# Shaping a nanobody against RaiA

The target is the ribosome-associated translation inhibitor RaiA from an Acidobacteriota bacterium.

Target sequence: MTSGGGQPVRLNLTGRHVSISEELHALVEAQVERVDRIMKDSAVSARVVLDLEGGRHCVDVKVHAREDHILPGAAEAESWDASLHAAFDKVLHQAHTVKGKWESRNRRGAKAGAVPGKPPETATA

Starting nanobody, numbered sequentially along the chain: QVQLQESGGGLVQPGGSLRLSCAASGSDIDIDLMGWYRQPPGKQREWVATITLGLRAYYADSVKGRFAISRDNAKNTVYLQMNDLKPEDTAVYYCNAQSNFEASWGQGTQVTVSS

Here is the predicted structure of the unmutated complex.
């Protein structure tokens, strides 16, 4: 097996009022890897706090990216699958937006002086 | 919208094996996460396994070492090899795919582990 390049996102996972099982850890790591893929090595670390309050599965995510971008996501739901999905969707939405800016900047770096003028596209609607 | 079609379910004896497949259609976009969930009789749907576009696999504790998830990115198809099946693995198995803030679910395939 060959390992890919690039540094993995450093994950800091904390449970409050909940023990972090291997299943729960794996679900979080899969979501972090998805964010890492979209951001193509621009994400540095992810801080994820899980809290179980009266049956509410609370998730707070902060992804620290290069150039001091912070990508937050928070959600709560009736299960960890639902709350993690929702919280990381918010992060992914912001990560997707930032990825587009980096890809556009990368193309401008190659040809210099690109003029912004296109209206924003609403891909999520 | 992505459409998912599961196949490979059936009746099997304890200790037996099955291989599930799930093909995604209706979109040319990359699917970031594909996975399997199951709903045992009378219980809530539970996570089984997830595989990323980069082929990293994650498993629920209850299936680790017995199940193997894989995917063929060219075909947008995910597989679940289920070995050493036990009666508690009896469930409807659902394929899940997530791309661009959307999640899609298949219709499910029945797996029954019984003597």
């Amino acid at each position: 097996m060959t390992s890919g390049g690039g540094q993995p996102v450093r994950l800091n996972l904390t449970g409050r009022h909940v023990s972090i099982s291997e299943e729960l850890h794996a679900l979080v790591e899969a979501q972090v890897e998805r964010v890492d893929r979209i951001m193509k090595d621009s994400a540095v670390s992810a801080r994820v706090v899980l809290d179980l309050e009266g049956g509410r599965h609370c998730v707070d995510v902060k992804v620290h990216a290069r150039e001091d971008h912070i990508l937050p996501g928070a959600a709560e739901a009736e299960s960890w699958d639902a709350s993690l999905h929702a919280a990381f969707d918010k992060v992914l939405h912001q990560a997707h937006t930032v990825k587009g800016k980096w890809e556009s900047r990368n193309r401008r770096g190659a040809k210099a002086g690109a003029v912004p003028g296109k209206p924003p596209e609403t891909a999520t609607a | 919208q992505v459409q998912l079609q599961e196949s490979g379910g059936g009746l099997v004896q304890p200790g037996g094996s099955l291989r599930l497949s799930c093909a995604a259609s209706g979109s040319d976009i990359d699917i970031d996460l594909m996975g399997w969930y199951r709903q045992p009789p009378g219980k809530q749907r539970e996570w089984v396994a997830t595989i990323t576009l980069g082929l990293r696999a994650y498993y629920a504790d209850s299936v680790k070492g017995r199940f193997a998830i894989s995917r063929d990115n060219a075909k947008n198809t995910v597989y679940l090899q289920m070995n050493d099946l036990k009666p508690e693995d009896t469930a409807v198995y659902y394929c899940n795919a997530q791309s661009n803030f959307e999640a899609s679910w298949g219709q499910g395939t029945q797996v029954t582990v019984s003597s």

Every structure and outcome here is a computed prediction, and none has been tested by experiment.

## CDR1 and CDR2 along the target helix

How would lysine in place of Leu33 and glutamate in place of Arg56 change the binder's engagement with the target?

Result: Predicted engagement weakens, and the starting design remains the parent sequence, the best so far and the base for the next step.

Binder Arg56, in CDR2, forms a salt bridge with target Glu29 and rests against target Glu33, while binder Leu33, in CDR1, only grazes target Ala30, Gln31 and Arg34. The variant cannot be placed reliably on the target. A glutamate facing two glutamates is a plausible cause, although the new lysine may contribute.

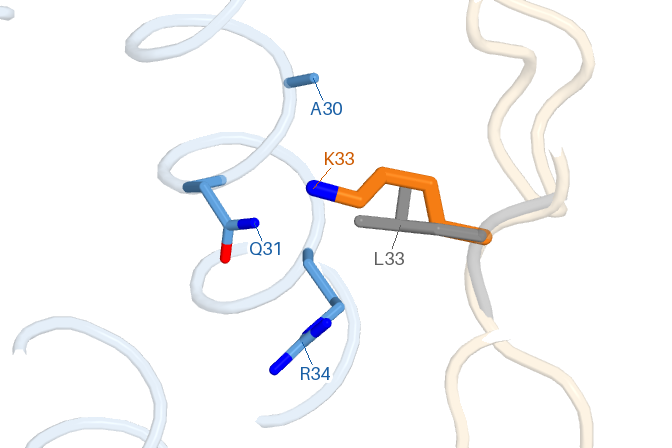
Lysine (orange) in place of binder Leu33 (gray), overlaid on the parent pose, with target Ala30, Gln31 and Arg34 in blue. Dashes in these pictures mark polar contacts in a single prediction; the text counts only contacts that most of the models share.

Is valine in place of Gly54, together with leucine in place of Tyr58, expected to increase the binder's affinity?

Result: No; a decrease is expected.

Binder Tyr58 lies across target Ala26, Glu29 and Ala30, and binder Gly54 brushes target Glu33 and Arg37. No dependable pose emerges after the mutations. Alanines leave room for a flat ring to lie against a helix, and leucine may cover that surface less well.

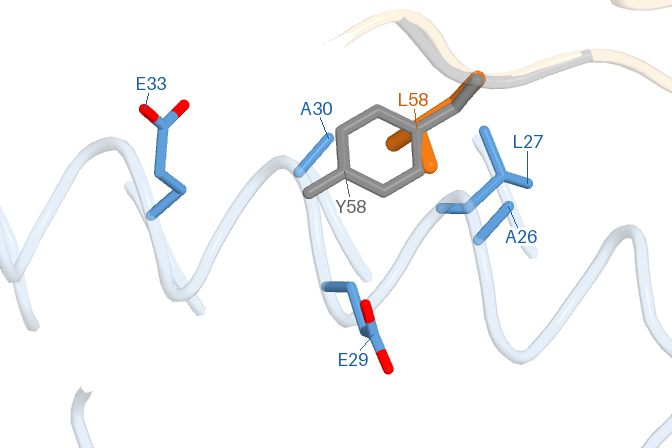
Leucine in place of binder Tyr58, overlaid on the parent pose near target Ala26, Glu29 and Ala30.

Would asparagine in place of Leu33, isoleucine in place of Gly54 and arginine in place of Tyr59 likely compromise the binder's hold?

Result: Yes, the predicted hold loosens.

Binder Leu33 and Gly54 touch the target only lightly, and Tyr59 has no consistent partner, yet the variant has no clear placement. The contacts do not explain this loss.

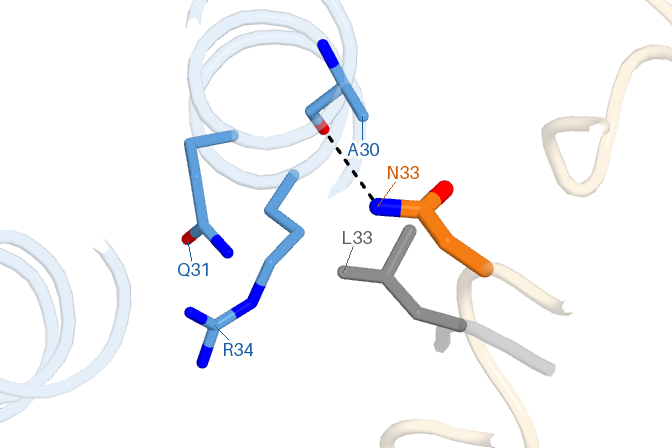
Asparagine in place of binder Leu33, with target Ala30, Gln31 and Arg34.

## CDR2, CDR3 and the target's acidic residues

How would tyrosine in place of Leu53, lysine in place of Gly54 and arginine in place of Phe101 change the binder's engagement?

Result: Predicted engagement strengthens greatly, and this variant becomes the parent sequence.

Where glycine made only slight contact, binder Lys54 forms a salt bridge with target Asp36, lies against target Glu33 and makes a backbone hydrogen bond to it. Binder Tyr53 trades leucine's packing against target Arg37 for another backbone hydrogen bond to Glu33. In CDR3, Phe101 rested against target Asp89, whereas Arg101 pairs with that charge and leans on target His85.

The pose shifts, also bringing binder Tyr58 against target His25. Positive side chains appear to suit these acidic patches, but no single mutation can take the credit.

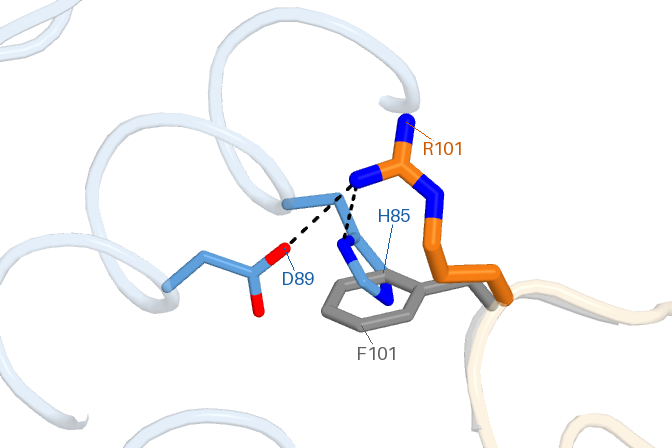
Arginine in place of binder Phe101 beside target His85 and Asp89, with the earlier binder overlaid on the new pose.

## The alanine patch and its charged neighbours

Is glutamate in place of Leu33, with histidine in place of Tyr59, expected to raise the binder's affinity?

Result: No; a large decrease is expected.

In the shifted pose, binder Leu33 sits against target Leu27 and Ala30, while binder Tyr59 just reaches target Glu22. The variant finds no convincing pose, perhaps because burying a carboxylate against a nonpolar patch is costly.

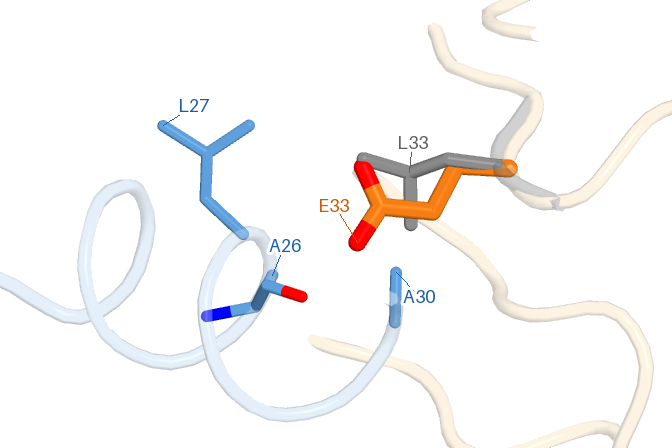
Glutamate in place of binder Leu33, overlaid on the parent pose near target Ala26, Leu27 and Ala30.

Would histidine in place of Tyr53 and tyrosine in place of Arg56 likely compromise the binder's hold?

Result: Yes, the predicted hold is much weaker.

Binder position 53 loses its backbone hydrogen bond to target Glu33, and position 56 loses its packing and salt bridge with target Glu29. The binder moves, leaving both new residues only skimming Glu33. As in the first step, a loss accompanies removal of the positive charge at 56.

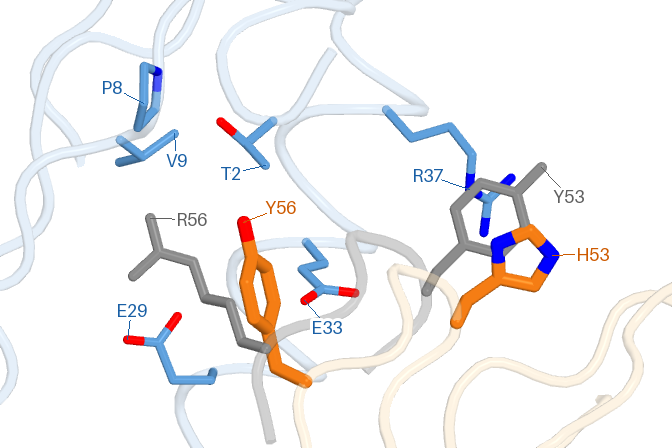
Tyrosine in place of binder Arg56 and histidine in place of Tyr53, with target Glu29, Glu33 and Arg37.

How would glutamine in place of Asp30, methionine in place of Leu33 and leucine in place of Tyr58 change the binder's engagement?

Result: Modelled engagement weakens sharply.

In the parent, binder Asp30 forms a salt bridge with target Arg37, Leu33 covers target Leu27 and Ala30, and Tyr58 meets target His25 and Ala26. With all three altered, the binder has no reliable pose, and the blame cannot be divided among them.

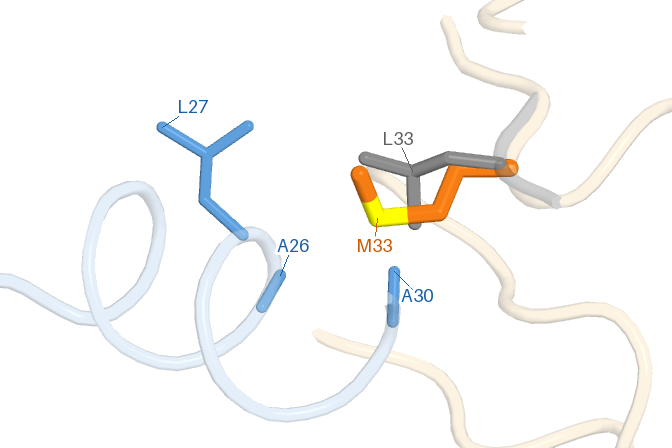
Methionine in place of binder Leu33, overlaid on the parent pose near target Ala26, Leu27 and Ala30.

Is asparagine in place of Asp30, with alanine in place of Thr52, expected to increase the binder's affinity?

Result: No; a steep drop is expected.

Binder Thr52 nestles among target Glu29, Ala30 and Glu33 and hydrogen-bonds to the last. Alanine, lacking the hydroxyl, scarcely reaches Glu33, and neutral Asn30 gives up the salt bridge to target Arg37.

The pose changes, and binder Tyr53 and Lys54 lose their backbone bonds to target Glu33, as binder Tyr37 loses its hydrogen bond to target Glu23. New contacts, including a salt bridge from binder Lys64 to target Glu22, do not compensate. Thr52 may help keep CDR2 in register.

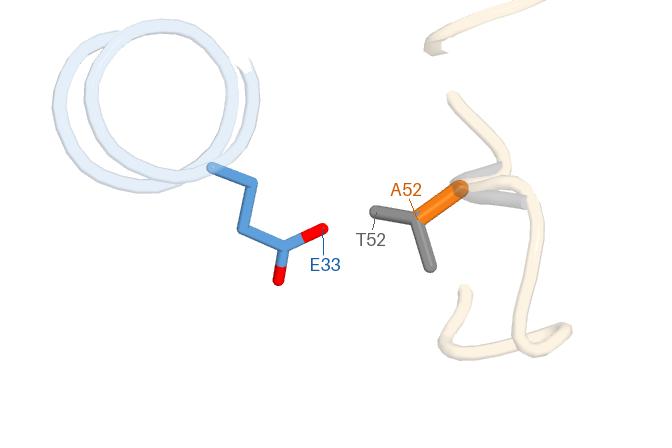
Alanine in place of binder Thr52 beside target Glu33, with the earlier binder overlaid on the new pose.

Would proline in place of Tyr59 and isoleucine in place of Arg101 likely compromise the binder's hold?

Result: Yes, and the predicted loss is large.

Binder Arg101 had target His85 and Asp89 as partners, and binder Tyr59 grazed target Glu22; neither replacement keeps a steady contact. The binder shifts, losing the bond between its Tyr53 and target Glu33 and bringing its Asp61 close to the similarly charged target Glu22. Either the missing arginine or proline's backbone constraint could be responsible.

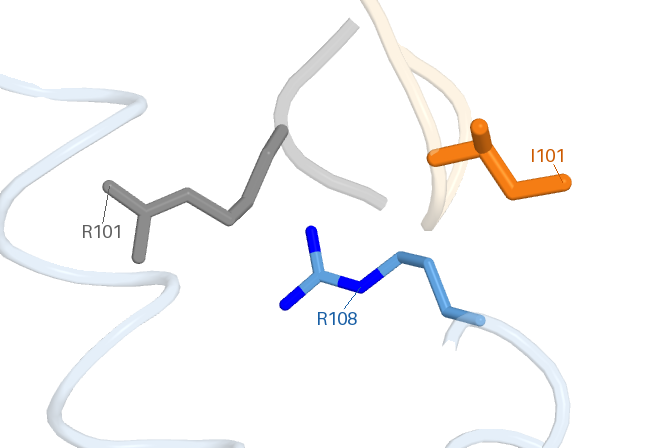
Isoleucine in place of binder Arg101, with target Arg108 drawn and the earlier binder overlaid on the new pose.

How would arginine in place of Thr52 and valine in place of Tyr58 change the binder's engagement?

Result: Engagement is predicted to be far weaker.

The variant cannot be positioned with confidence. Arginine might seem a good match for target Glu29 and Glu33, but it is probably too long for the space threonine fills. Valine also removes the ring that lay against target His25 and Ala26.

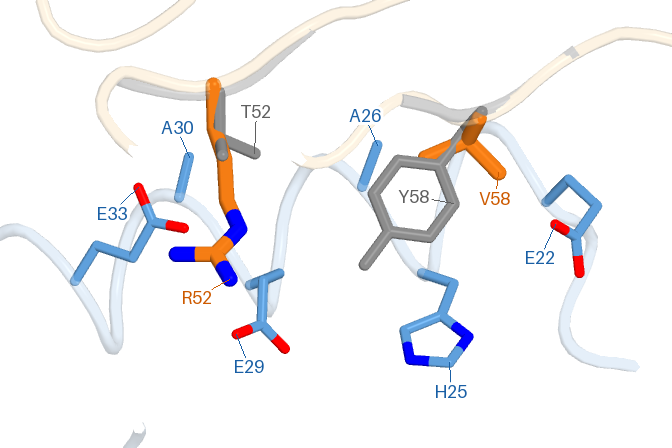
Arginine in place of binder Thr52 and valine in place of Tyr58, overlaid on the parent pose near target His25, Ala26, Glu29 and Glu33.

Is tryptophan in place of Leu33, with histidine in place of Lys54, expected to improve the binder's affinity?

Result: No; it is expected to fall considerably.

Binder Trp33 still covers target Leu27 and Ala30, and binder His54 retains the packing and backbone bond with target Glu33. The salt bridge to target Asp36 disappears, however, as fits a shorter, mostly neutral side chain. The pose also moves, possibly to accommodate tryptophan, and binder Arg56 and Arg101 lose their packing against target Glu29 and His85, respectively.

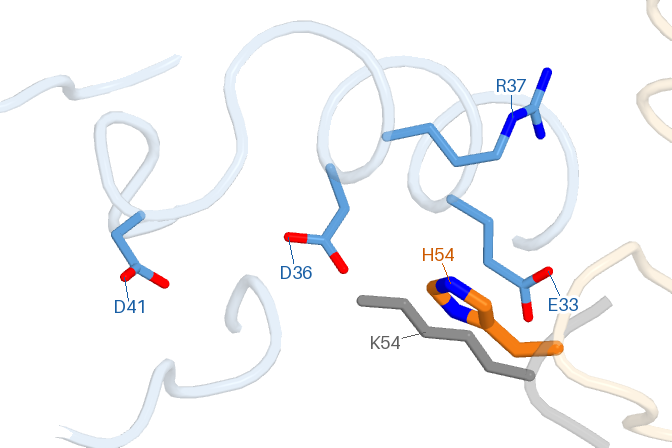
Histidine in place of binder Lys54, with target Glu33, Asp36 and Arg37.

## CDR3 beside target Asp81 and His85

Would glycine in place of Asn100 and isoleucine in place of Ala103 likely compromise the binder's hold?

Result: Unlikely; the hold is predicted to tighten, and both mutations join the parent sequence.

Binder Asn100 only brushed target His85, whereas Gly100 makes a backbone hydrogen bond to it, perhaps because glycine lets the loop approach more closely. Binder Ala103 had no regular partner, but the larger isoleucine reaches target Asp81. Either change, or both, may supply the gain.

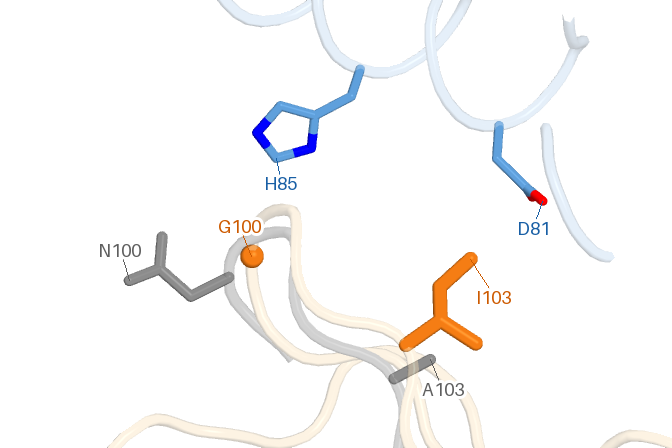
Isoleucine in place of binder Ala103 and glycine in place of Asn100, with target Asp81 and His85.

## The loops facing target Glu29, Arg37 and His85

How would proline in place of Asp30, phenylalanine in place of Tyr53 and asparagine in place of Gly100 change the binder's engagement?

Result: Predicted engagement is about the same, so the parent sequence stays.

Binder Pro30 replaces the salt bridge to target Arg37 with packing. Binder Phe53 keeps the backbone bond to target Glu33, which needs no hydroxyl, but lacks the contact with Arg37 that tyrosine makes in this parent. Binder Asn100 loses the backbone bond to target His85 while binder Arg101 gains one, so losses and gains may cancel.

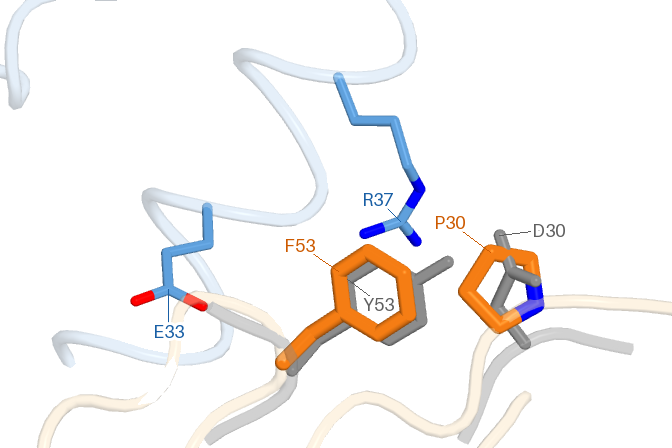
Phenylalanine in place of binder Tyr53 and proline in place of Asp30, with target Glu33 and Arg37.

Is lysine in place of Asp30, with glycine in place of Asp32, expected to increase the binder's affinity?

Result: No; a large decrease is expected.

Both binder aspartates form salt bridges with target Arg37, and Asp32 also lies against target Arg34. Now Lys30 sets a positive charge beside Arg37, and Gly32 merely grazes target Ala30. Binder Ile103 loses its contact with target Asp81 as well. This basic patch seems to need an acidic partner.

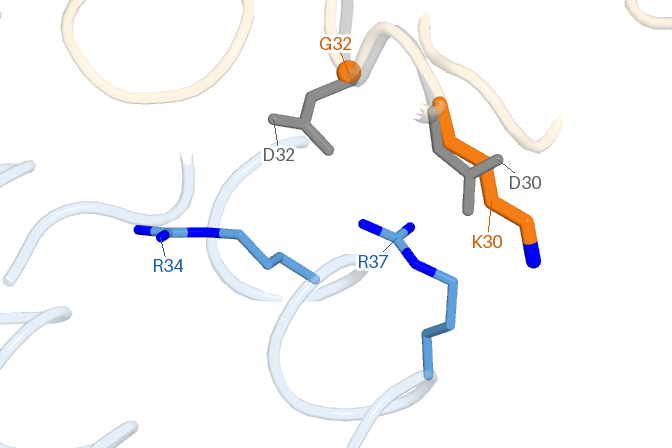
Glycine in place of binder Asp32 and lysine in place of Asp30, with target Arg34 and Arg37.

Would isoleucine in place of Asp30 and lysine in place of Arg56 likely compromise the binder's hold?

Result: Unlikely; a tighter hold is predicted, and this variant becomes the parent sequence.

Binder Ile30 exchanges a salt bridge for packing against target Arg37, whose charge binder Asp32 can still satisfy. Binder Lys56 preserves arginine's packing and salt bridge with target Glu29. Elsewhere, binder Tyr58 gains contact with target Glu22 and binder Tyr53 leaves Arg37. The contacts do not settle which mutation helps.

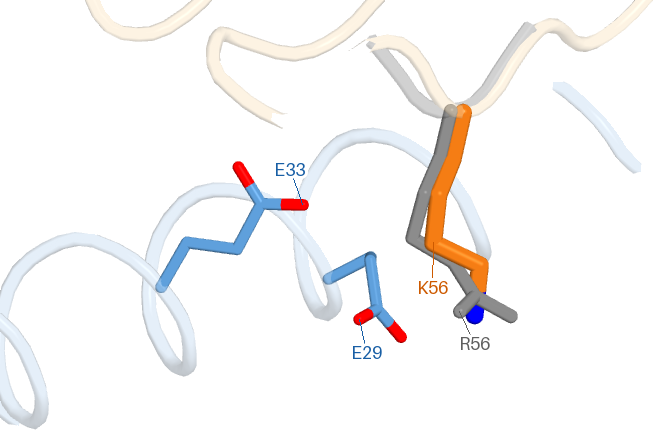
Lysine in place of binder Arg56, with target Glu29 and Glu33.

How would lysine in place of Thr52 and serine in place of Arg101 change the binder's engagement?

Result: Computed engagement weakens greatly.

Binder Thr52 fits against target Glu29 and Glu33, hydrogen-bonding to the latter. Binder Arg101 rests on target His85, though this parent no longer shows its salt bridge to target Asp89. The variant has no trustworthy pose, again suggesting that a long side chain does not fit at 52, although shortening 101 may also matter.

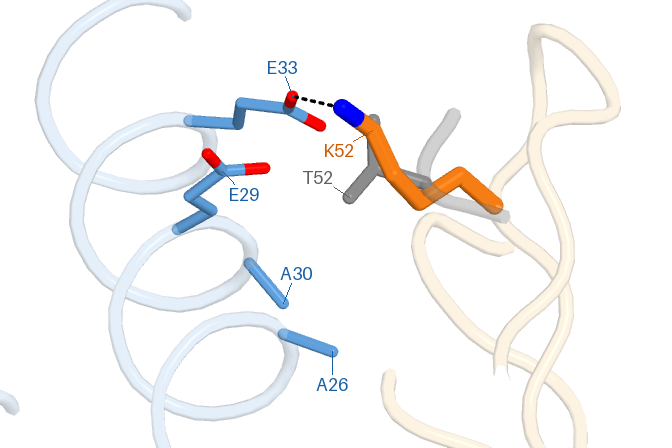
Lysine in place of binder Thr52, with target Glu29, Ala30 and Glu33.

Is methionine in place of Ile30, with proline in place of Gly100, expected to raise the binder's affinity?

Result: No; a major decrease is expected.

Binder Met30 lies against target Arg37 as isoleucine did, but binder Pro100 loses the backbone hydrogen bond to target His85. Proline has no amide hydrogen and stiffens a loop, making it the likelier cause, though it is not tested alone.

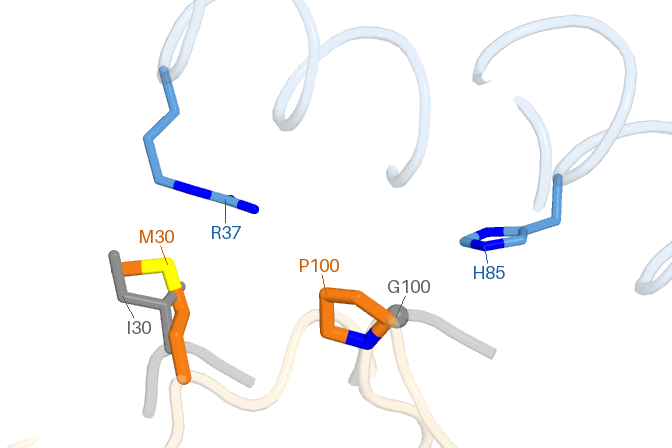
Methionine in place of binder Ile30 and proline in place of Gly100, with target Arg37 and His85.

## The whole interface

The best design carries Ile30, Tyr53, Lys54, Lys56, Gly100, Arg101 and Ile103. It is predicted to bind far better than the starting nanobody, and its interface is modelled with confidence.

Final sequence: QVQLQESGGGLVQPGGSLRLSCAASGSDIIIDLMGWYRQPPGKQREWVATITYKLKAYYADSVKGRFAISRDNAKNTVYLQMNDLKPEDTAVYYCNAQSGREISWGQGTQVTVSS

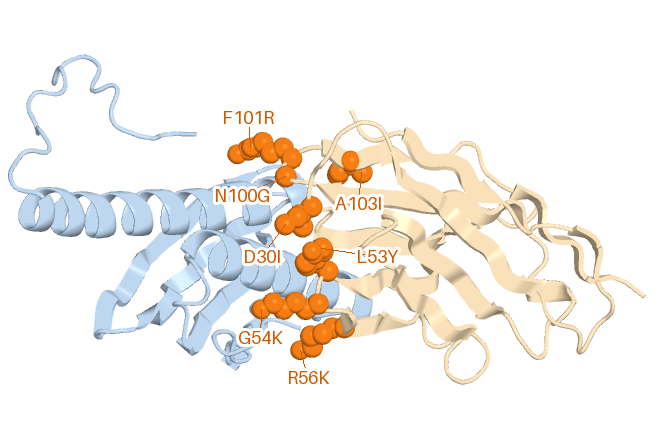
The final complex, with the target in pale blue, the binder in pale orange and side chains that differ from the start as orange spheres.

What, then, does RaiA want from a binder? Every step combines mutations, so preferences at single positions remain inferences.

In CDR2, the predictions favor a small hydrogen-bonding side chain at 52 and backbone bonds from 53 and 54, all directed at target Glu33. Flanking these, positive side chains at binder 54 and 56 meet target Asp36 and Glu29. An aromatic ring at binder 58 and a leucine at binder 33 cover the helix around target Ala26, while framework Tyr37 and Trp47 meet target Glu23.

In CDR1, they favor aspartate at 32 facing target Arg34 and Arg37, with isoleucine at 30 packing alongside. In CDR3, they favor glycine at 100 and arginine at 101 against target His85, and isoleucine at 103 reaching target Asp81.

On the binder, the predictions argue against long basic side chains or alanine at 52, removing the positive charge at 54, 56 or 101, and replacing Leu33 or the ring at 58. They also disfavor proline at 100, and a positive charge at 30 combined with loss of the acid at 32.